# Designing a minibinder against an Amborella dioxygenase-domain protein

The target is an isopenicillin N synthase-like Fe(2+) 2OG dioxygenase domain-containing protein from Amborella trichopoda, of which this sequence may be one domain. Its site centres on a beta strand, with neighbouring loops and helical residues.

Target sequence: MVLGKGWHADISALTLLAQIQPSGLEIRGQDNEWIKAKSIPHSFTIQIGDLMEGYTNGLYKSVENRVVVSGKKEMYSVALAFVSAIEATVQPLPDLVNEQNPAKYEPFNYGNFYRVRRLSNCVKLASENDIVTIHTFKKPTTPAPTAAATVAA

The binder has 94 residues, and its third strand pairs with that target strand.

Starting sequence: MFREWRRTLDDLGLEIILYEFENENGNLNFMIQFEYDISAFGSLKDTIDRFEKGARALLEFLKSSKDKDESEKRAEKLLEILIEKFKSIKESLK

Structure prediction before any mutation:
């Protein structure tokens, strides 16, 4: 098994992925098993990413994906990733926040999130450990101080 | 091996990235990714037009290279095919 692009959650709100050759795309299911995405001619796979989870207050959850390259042929794919402006503040949309469903995510700057994510995806991780994901900004179940954040937006 | 080519088009709210990576069998794999600022979203036709412009910008960047290796030549071919598909999609939209 060879991973072309390692397992990760997409940073985007939505990613539309077209596999031009037989697909190696796998999605991580709720039971942590990898599910092979069918390659359907003339179609896109639609994947939900970290921005969607942030903006929707967790109504739609980001999912992990990976590309497995198992054949002996060259493989091609095209991805359309819908993201935010570099200066955007990502936080739950006001219409999705109320007393029964309080904000579950801390606001963050998209551009900074993108830069940190890109660096962790492209190089081996140093001492900092994991790839920064939307989970990094998830609030505790009780009001939490901002003192836990070490990297300013 | 991992390579990427990238062009940012701020006026279009778009960044296009071409990734190339090699699997354990020595086969090259390509991914073309369009990162599009959703706040710049207009009609679907306008969006596809912006994607075509992004692909052309990356293609022009690759074509400006003096000594292209096989990976760069393949990347140009993929971008040419993609541009033609965007043109076809735009013609089918209202």
């Amino acid at each position: 098994m060879v991973l072309g692009k390692g397992w990760h959650a997409d940073i985007s709100a939505l990613t539309l992925l077209a596999q031009i050759q037989p697909s190696g795309l796998e999605i991580r299911g709720q039971d942590n098993e990898w599910i092979k995405a069918k390659s359907i001619p003339h179609s896109f796979t639609i994947q939900i990413g970290d921005l969607m989870e942030g903006y929707t207050n967790g109504l739609y959850k980001s999912v992990e994906n990976r590309v497995v390259v198992s054949g002996k042929k060259e493989m091609y794919s095209v991805a359309l990733a819908f993201v935010s402006a570099i200066e955007a503040t990502v936080q739950p949309l006001p219409d999705l926040v109320n007393e029964q469903n309080p904000a579950k995510y801390e606001p963050f700057n998209y551009g900074n999130f993108y830069r940190v994510r890109r660096l962790s995806n492209c190089v081996k991780l140093a001492s900092e450990n994991d790839i920064v994901t939307i989970h990094t900004f998830k609030k505790p179940t009780t009001p939490a101080p901002t003192a836990a954040a070490t990297v300013a937006a | 091996m991992f390579r990427e080519w990238r062009r940012t088009l701020d006026d279009l709210g778009l960044e296009i990235i071409l990734y190339e990576f090699e699997n354990e069998n020595g086969n090259l794999n390509f991914m073309i990714q369009f990162e599009y600022d959703i706040s710049a979203f207009g009609s679907l036709k306008d969006t596809i037009d912006r994607f075509e412009k992004g692909a052309r910008a990356l293609l022009e960047f690759l074509k400006s290279s003096k000594d292209k290796d096989e990976s760069e030549k393949r990347a140009e071919k993929l971008l040419e095919i993609l541009i033609e598909k965007f043109k076809s999609i735009k013609e089918s939209l209202k």

All structures and binding outcomes here are computed, not measured. Each design adds substitutions to the best binder so far, the incumbent, and is compared with it.

## F30Q and I32T

In the binder's third strand, Phe30 and Ile32 form backbone hydrogen bonds along target Met75, Ser77 and Ala79, and Phe30 rests against target Tyr76. Do glutamine and threonine improve on the start?

Prediction: No, a step backward, and the start remains the incumbent. No reliable pose emerges; possibly the paired strand needs nonpolar side chains here.

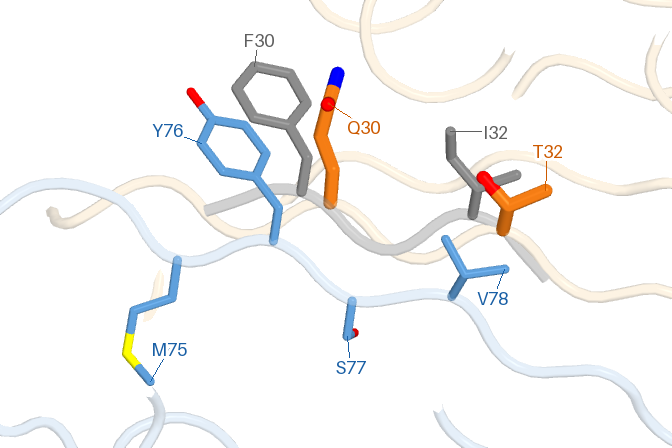
F30Q and I32T beside target Met75 to Val78, with old side chains gray, new ones orange and target residues blue. Only one of the repeated predictions is pictured each time, with dashes for its possible hydrogen bonds; the description keeps to bonds found in a majority of the models.

## R6L and Y19T

Binder Arg6, in the first strand, hydrogen-bonds to target Tyr114 and lies against target Arg118 despite their like charges. Second-strand Tyr19 grazes target Lys5. Would leucine and threonine disrupt binding?

Prediction: Yes, severely. The binder cannot be placed with confidence, so the loss of arginine's hydrogen bond is only a candidate explanation.

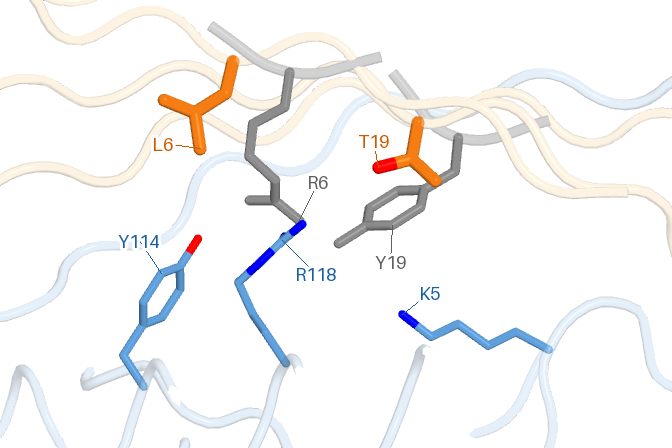
R6L and Y19T with target Lys5, Tyr114 and Arg118.

## E24I and F34Y

Binder loop residue Glu24 touches target Val2, while third-strand Phe34 packs against target Val78 and Leu80. Are isoleucine and tyrosine bad news for binding?

Prediction: Yes, very bad news, with no dependable pose. Tyrosine's hydroxyl may suit that nonpolar patch poorly, though the loop substitution could also be responsible.

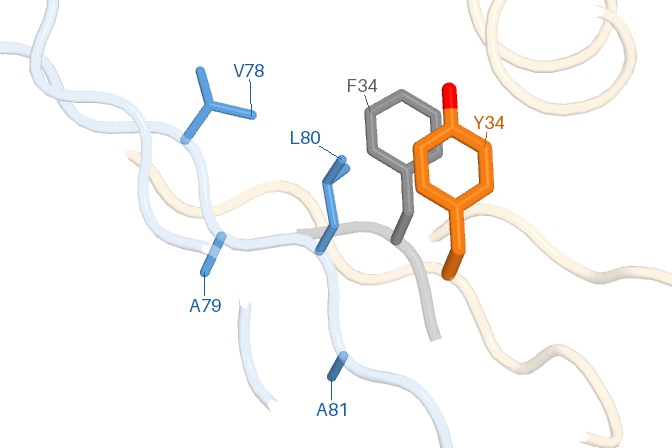
F34Y beside target Val78, Ala79, Leu80 and Ala81.

## N29T and E35L

On the binder's third strand, Asn29 touches target Val69 and Met75, hydrogen-bonding to the latter's backbone, and Glu35 hydrogen-bonds to target Tyr114. Do threonine and leucine beat the incumbent?

Prediction: Yes, an improvement, and both carry forward. Thr29 meets target Leu3 and Met75, Leu35 lies against Tyr114, and binder Leu28 gains a backbone hydrogen bond with Met75. Longer strand pairing and nonpolar packing may outweigh the lost side-chain hydrogen bonds.

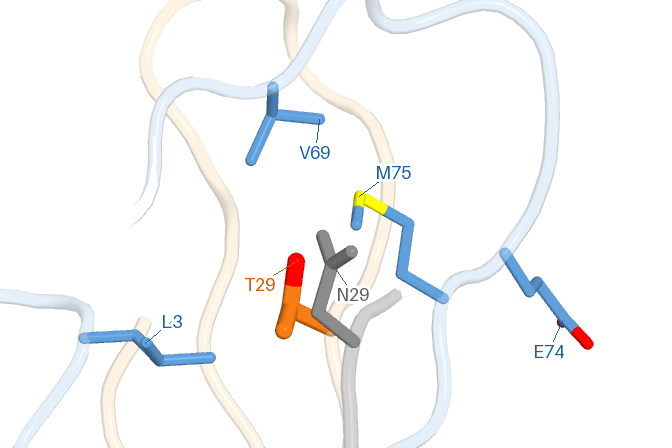
N29T among target Leu3, Val69, Glu74 and Met75.

## F34M and S39E

Binder Phe34 covers target Val78 and Leu80, and loop residue Ser39 brushes target Ala85. Would methionine and glutamate weaken binding?

Prediction: Yes, binding weakens. Met34 keeps its backbone bonds and Leu80 but loses Val78, and Glu39 finds no lasting partner. Binder Ile32 and Leu35 pick up target Val78 and Val83, respectively, which apparently does not compensate.

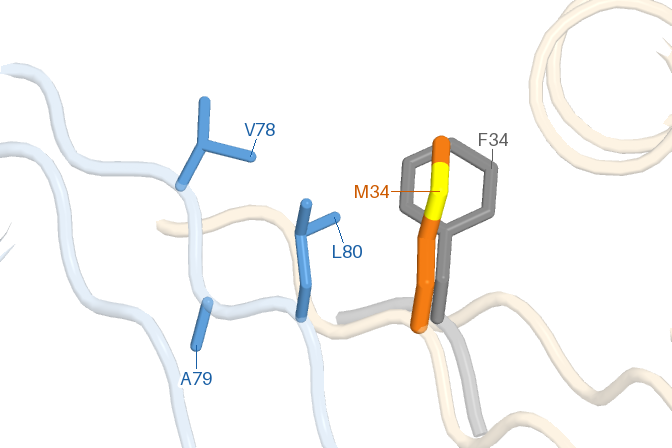
F34M beside target Val78, Ala79 and Leu80.

## R6Y and F30E

Binder Arg6 engages target Tyr114 and Arg118, while Phe30 leans on target Tyr76. Is it bad news to substitute tyrosine and glutamate?

Prediction: Yes, the design fares far worse, and its pose is uncertain. Losing arginine's contacts or putting a charge in place of a packing ring could each explain this.

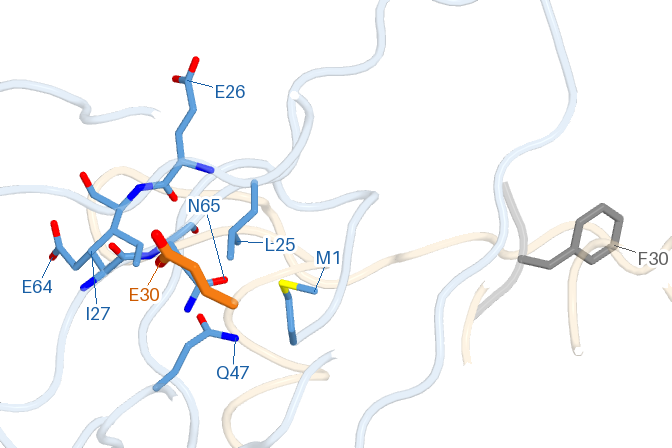
F30E, overlaid on the earlier design's pose, with target residues including Leu25, Glu26, Ile27 and Gln47.

## F21L and L28R

Binder Phe21, in the second strand, touches target Leu3 and Gly4, and third-strand Leu28 pairs with target Met75. Are leucine and arginine an improvement?

Prediction: No, roughly equal, so the incumbent stays. Leu21 contacts target Val69 instead, and Arg28 retains the pairing, probably because a backbone bond asks little of the side chain.

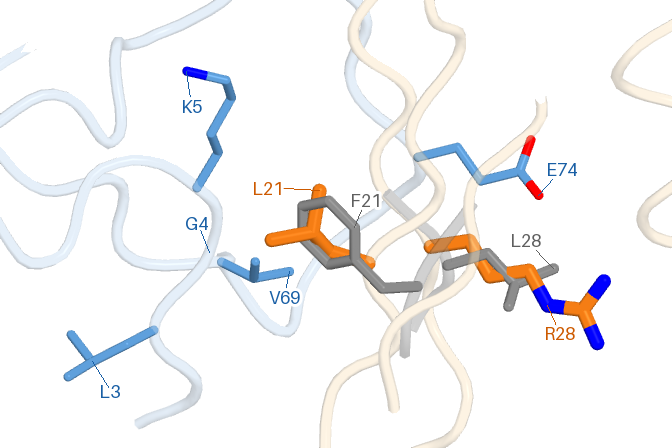
F21L and L28R with target Leu3, Gly4, Lys5, Val69 and Glu74.

## R6V and S39D

Binder Arg6 reaches target Tyr114 and Arg118, whereas Ser39 only skims target Ala85. Would valine and aspartate disrupt binding?

Prediction: Yes, greatly. Val6 loses the Tyr114 hydrogen bond and scarcely reaches Arg118, and Asp39 has no stable contact. Arginine's reach and hydrogen bonding seem hard to replace, even with gains elsewhere, including a salt bridge from binder Glu4 to Arg118.

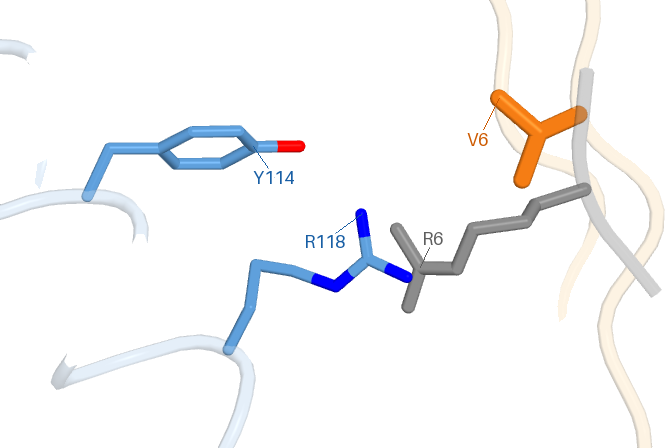
R6V beside target Tyr114 and Arg118.

## Q33E and R74K

Binder Gln33, in the third strand, touches target Ala79, and Arg74, in the second helix, forms a salt bridge with target Glu74. Are glutamate and lysine bad news?

Prediction: No, good news, and this becomes the incumbent. Glu33 forms a salt bridge with target Lys5, while Lys74 preserves the existing one. The added charge pair plausibly helps, but neither substitution is tested alone.

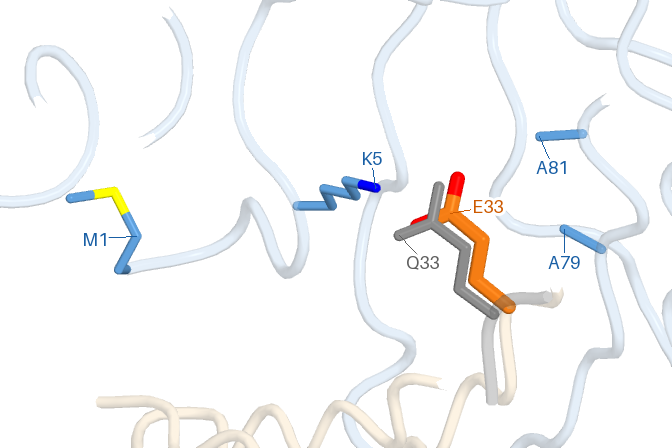
Q33E with target Met1, Lys5, Ala79 and Ala81.

## G54A and L78I

Gly54, in the binder's first helix, has no persistent target contact; Leu78, in its second, meets target Tyr76. Do alanine and isoleucine improve matters?

Prediction: No, a step backward. Ala54 stays off the target and Ile78 still meets Tyr76, but binder Glu15 and Asn27 lose their packing against target Tyr114 and Lys72. An extra methyl or altered branching may shift the helices.

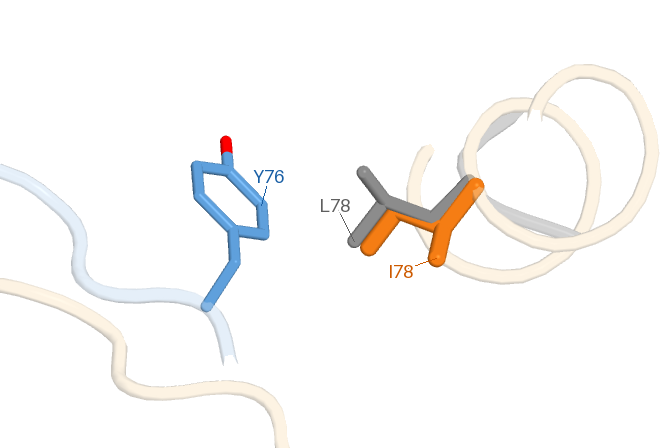
L78I beside target Tyr76.

## I32V and D37V

In the binder's third strand, Ile32 pairs with target Ser77 and Ala79, while Asp37 touches target Ser84 and Ala85, hydrogen-bonding to the latter's backbone. Would two valines disrupt binding?

Prediction: No, binding looks undisturbed, though neither is kept. Val32 maintains the pairing and Val37 the packing, suggesting that aspartate's hydrogen bond is dispensable.

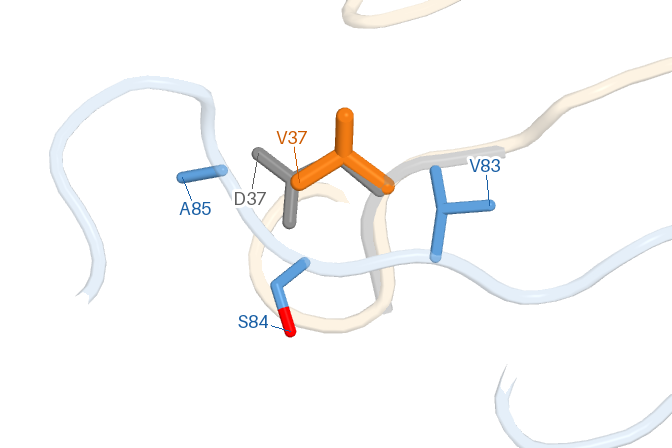
D37V beside target Val83, Ser84 and Ala85.

## Y36V and D37Y

Binder Tyr36, in the third strand, pairs with target Ala81 and Val83 and rests on target Phe82. Its neighbour Asp37 meets target Ser84 and Ala85. Are valine and tyrosine bad news?

Prediction: Yes, very bad news. Local pairing and packing persist, but binder Glu15 and Asn23 no longer pack against target Tyr114 and Val69. Valine may cover Phe82 less well, or the bulky Tyr37 may displace the binder.

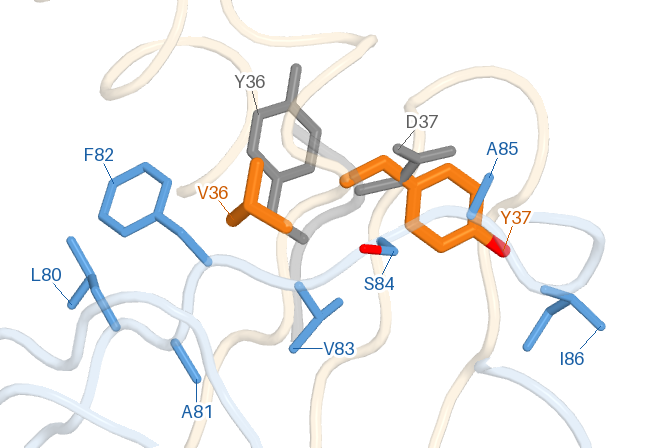
Y36V and D37Y along target Leu80 to Ile86.

## M31Q and F51M

Binder Met31, in the third strand, lightly touches target Lys5, Leu17, Val67 and Ser77. First-helix Phe51 contacts target Leu80. Do glutamine and methionine improve on the incumbent?

Prediction: Yes, and both are adopted. Gln31 makes only glancing contacts, Met51 retains Leu80, and binder Tyr36 now reaches Leu80 too. Flexible methionine might let this cluster settle, or glutamine might better suit the polar Lys5 and Ser77.

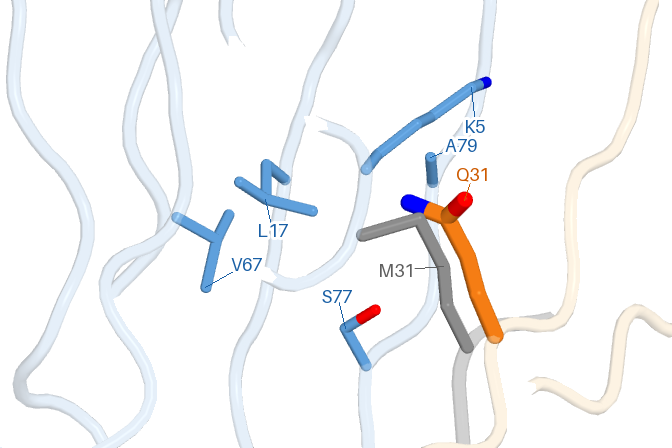
M31Q among target Lys5, Leu17, Val67, Ser77 and Ala79.

## F30Q and L78V

Binder Phe30 and Leu78 both press against target Tyr76. Would glutamine and valine disrupt binding?

Prediction: Yes, severely. Both still touch Tyr76 and the backbone bonds survive, so the contacts alone do not explain it. A polar amide and a shorter side chain probably cover the ring less effectively.

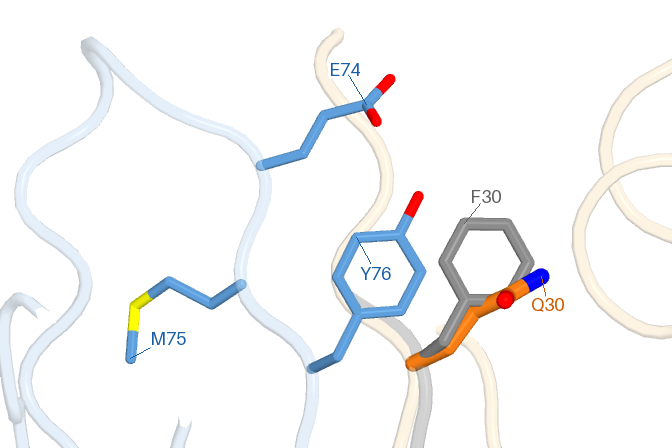
F30Q beside target Glu74, Met75 and Tyr76.

## N25D and I38L

In the binder's loops, Asn25 grazes target Gly71, while Ile38 touches target Phe82 and pairs with target Val83. Are aspartate and leucine bad news?

Prediction: No, neither good nor bad, and the incumbent stands. Both positions keep their contacts, as seems reasonable for a peripheral change and a similar-sized nonpolar swap.

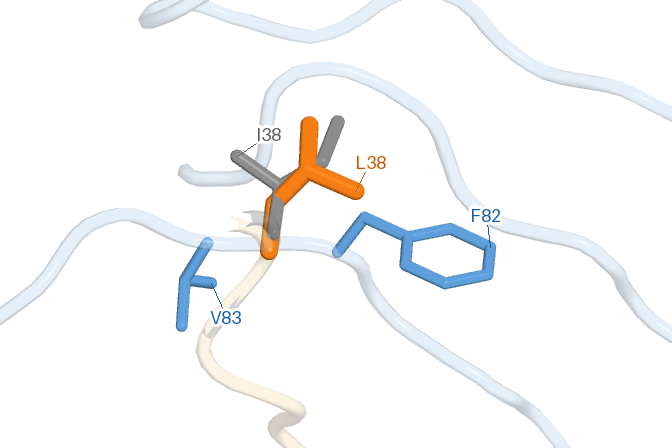
I38L beside target Phe82 and Val83.

## I38L and K85R

Binder Ile38 adjoins target Phe82 and Val83, while second-helix Lys85 has no regular target partner. Do leucine and arginine bring an improvement?

Prediction: No, roughly equal, and neither carries forward. Leu38 preserves both contacts and Arg85 adds none, again suggesting that position 38 accepts either isomer.

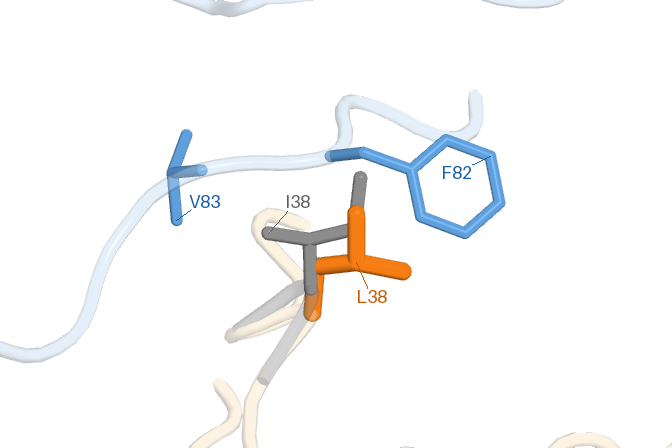
I38L with target Phe82 and Val83.

## L18I and T47A

Neither Leu18, in the binder's second strand, nor Thr47, in its first helix, consistently touches the target. Would isoleucine and alanine disturb binding?

Prediction: No, binding looks about the same, and the incumbent remains. Neither new residue engages the target. Binder Phe34 and Met51 lose target Leu80 while binder Asn27 gains target Lys73, shifts that do not clearly explain the tie.

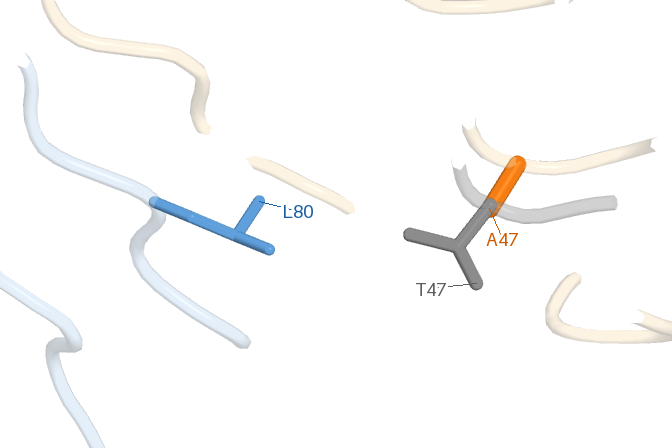
T47A with target Leu80.

## N25R and F34L

Binder Asn25 skims target Gly71, and Phe34 spans target Val78 and Leu80. Are arginine and leucine bad news?

Prediction: Yes, bad news. Arg25 only brushes target Val69 to Gly71, and Leu34 keeps its pairing and Leu80 but loses Val78. Binder Tyr36 also loses Leu80. Although binder Leu82 picks up Val78, the patch seems better filled by phenylalanine.

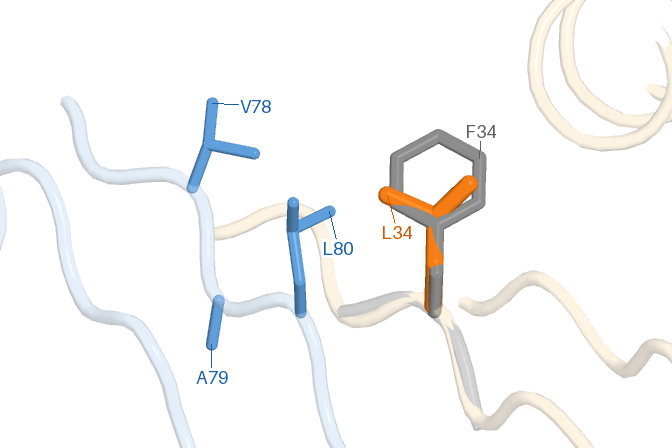
F34L beside target Val78, Ala79 and Leu80.

## The final design and what the target wants

The best design carries N29T, M31Q, Q33E, E35L, F51M and R74K. It is predicted to bind far better than the start, with a confidently modelled interface.

Final sequence: MFREWRRTLDDLGLEIILYEFENENGNLTFQIEFLYDISAFGSLKDTIDRMEKGARALLEFLKSSKDKDESEKKAEKLLEILIEKFKSIKESLK

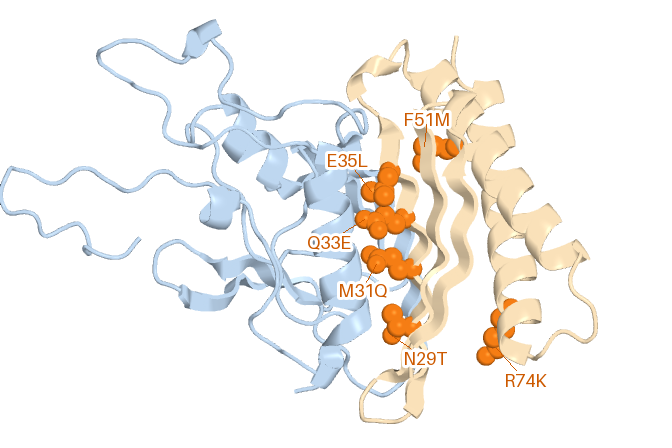
The final complex, with the target pale blue, the binder pale orange and side chains that differ from the start as orange spheres.

The predictions favor a binder whose residues 28 to 38 pair, backbone to backbone, with target Met75 to Val83, supported by large nonpolar side chains. Binder Phe30 and Leu78 cover target Tyr76, Phe34 spans target Val78 and Leu80, and Tyr36 meets target Leu80 and Phe82. Isoleucine or leucine serves at binder position 38. Off this strand, they favor the long, hydrogen-bonding Arg6 beside target Tyr114.

They also favor three binder pairs: small Thr29 with nonpolar Leu35, polar Gln31 with flexible Met51, and charged Glu33 with Lys74. Lys74 keeps its salt bridge to target Glu74 in the final model, but Glu33's bridge to target Lys5 is absent, making it a less certain asset.

Designs are predicted to suffer when they replace binder Arg6, make position 30 polar, exchange Phe34 even for tyrosine, methionine or leucine, or put beta-branched residues at 36 or 78. Because substitutions come in pairs, these are inferences, firmest at positions 6, 30 and 34, where different replacements agree.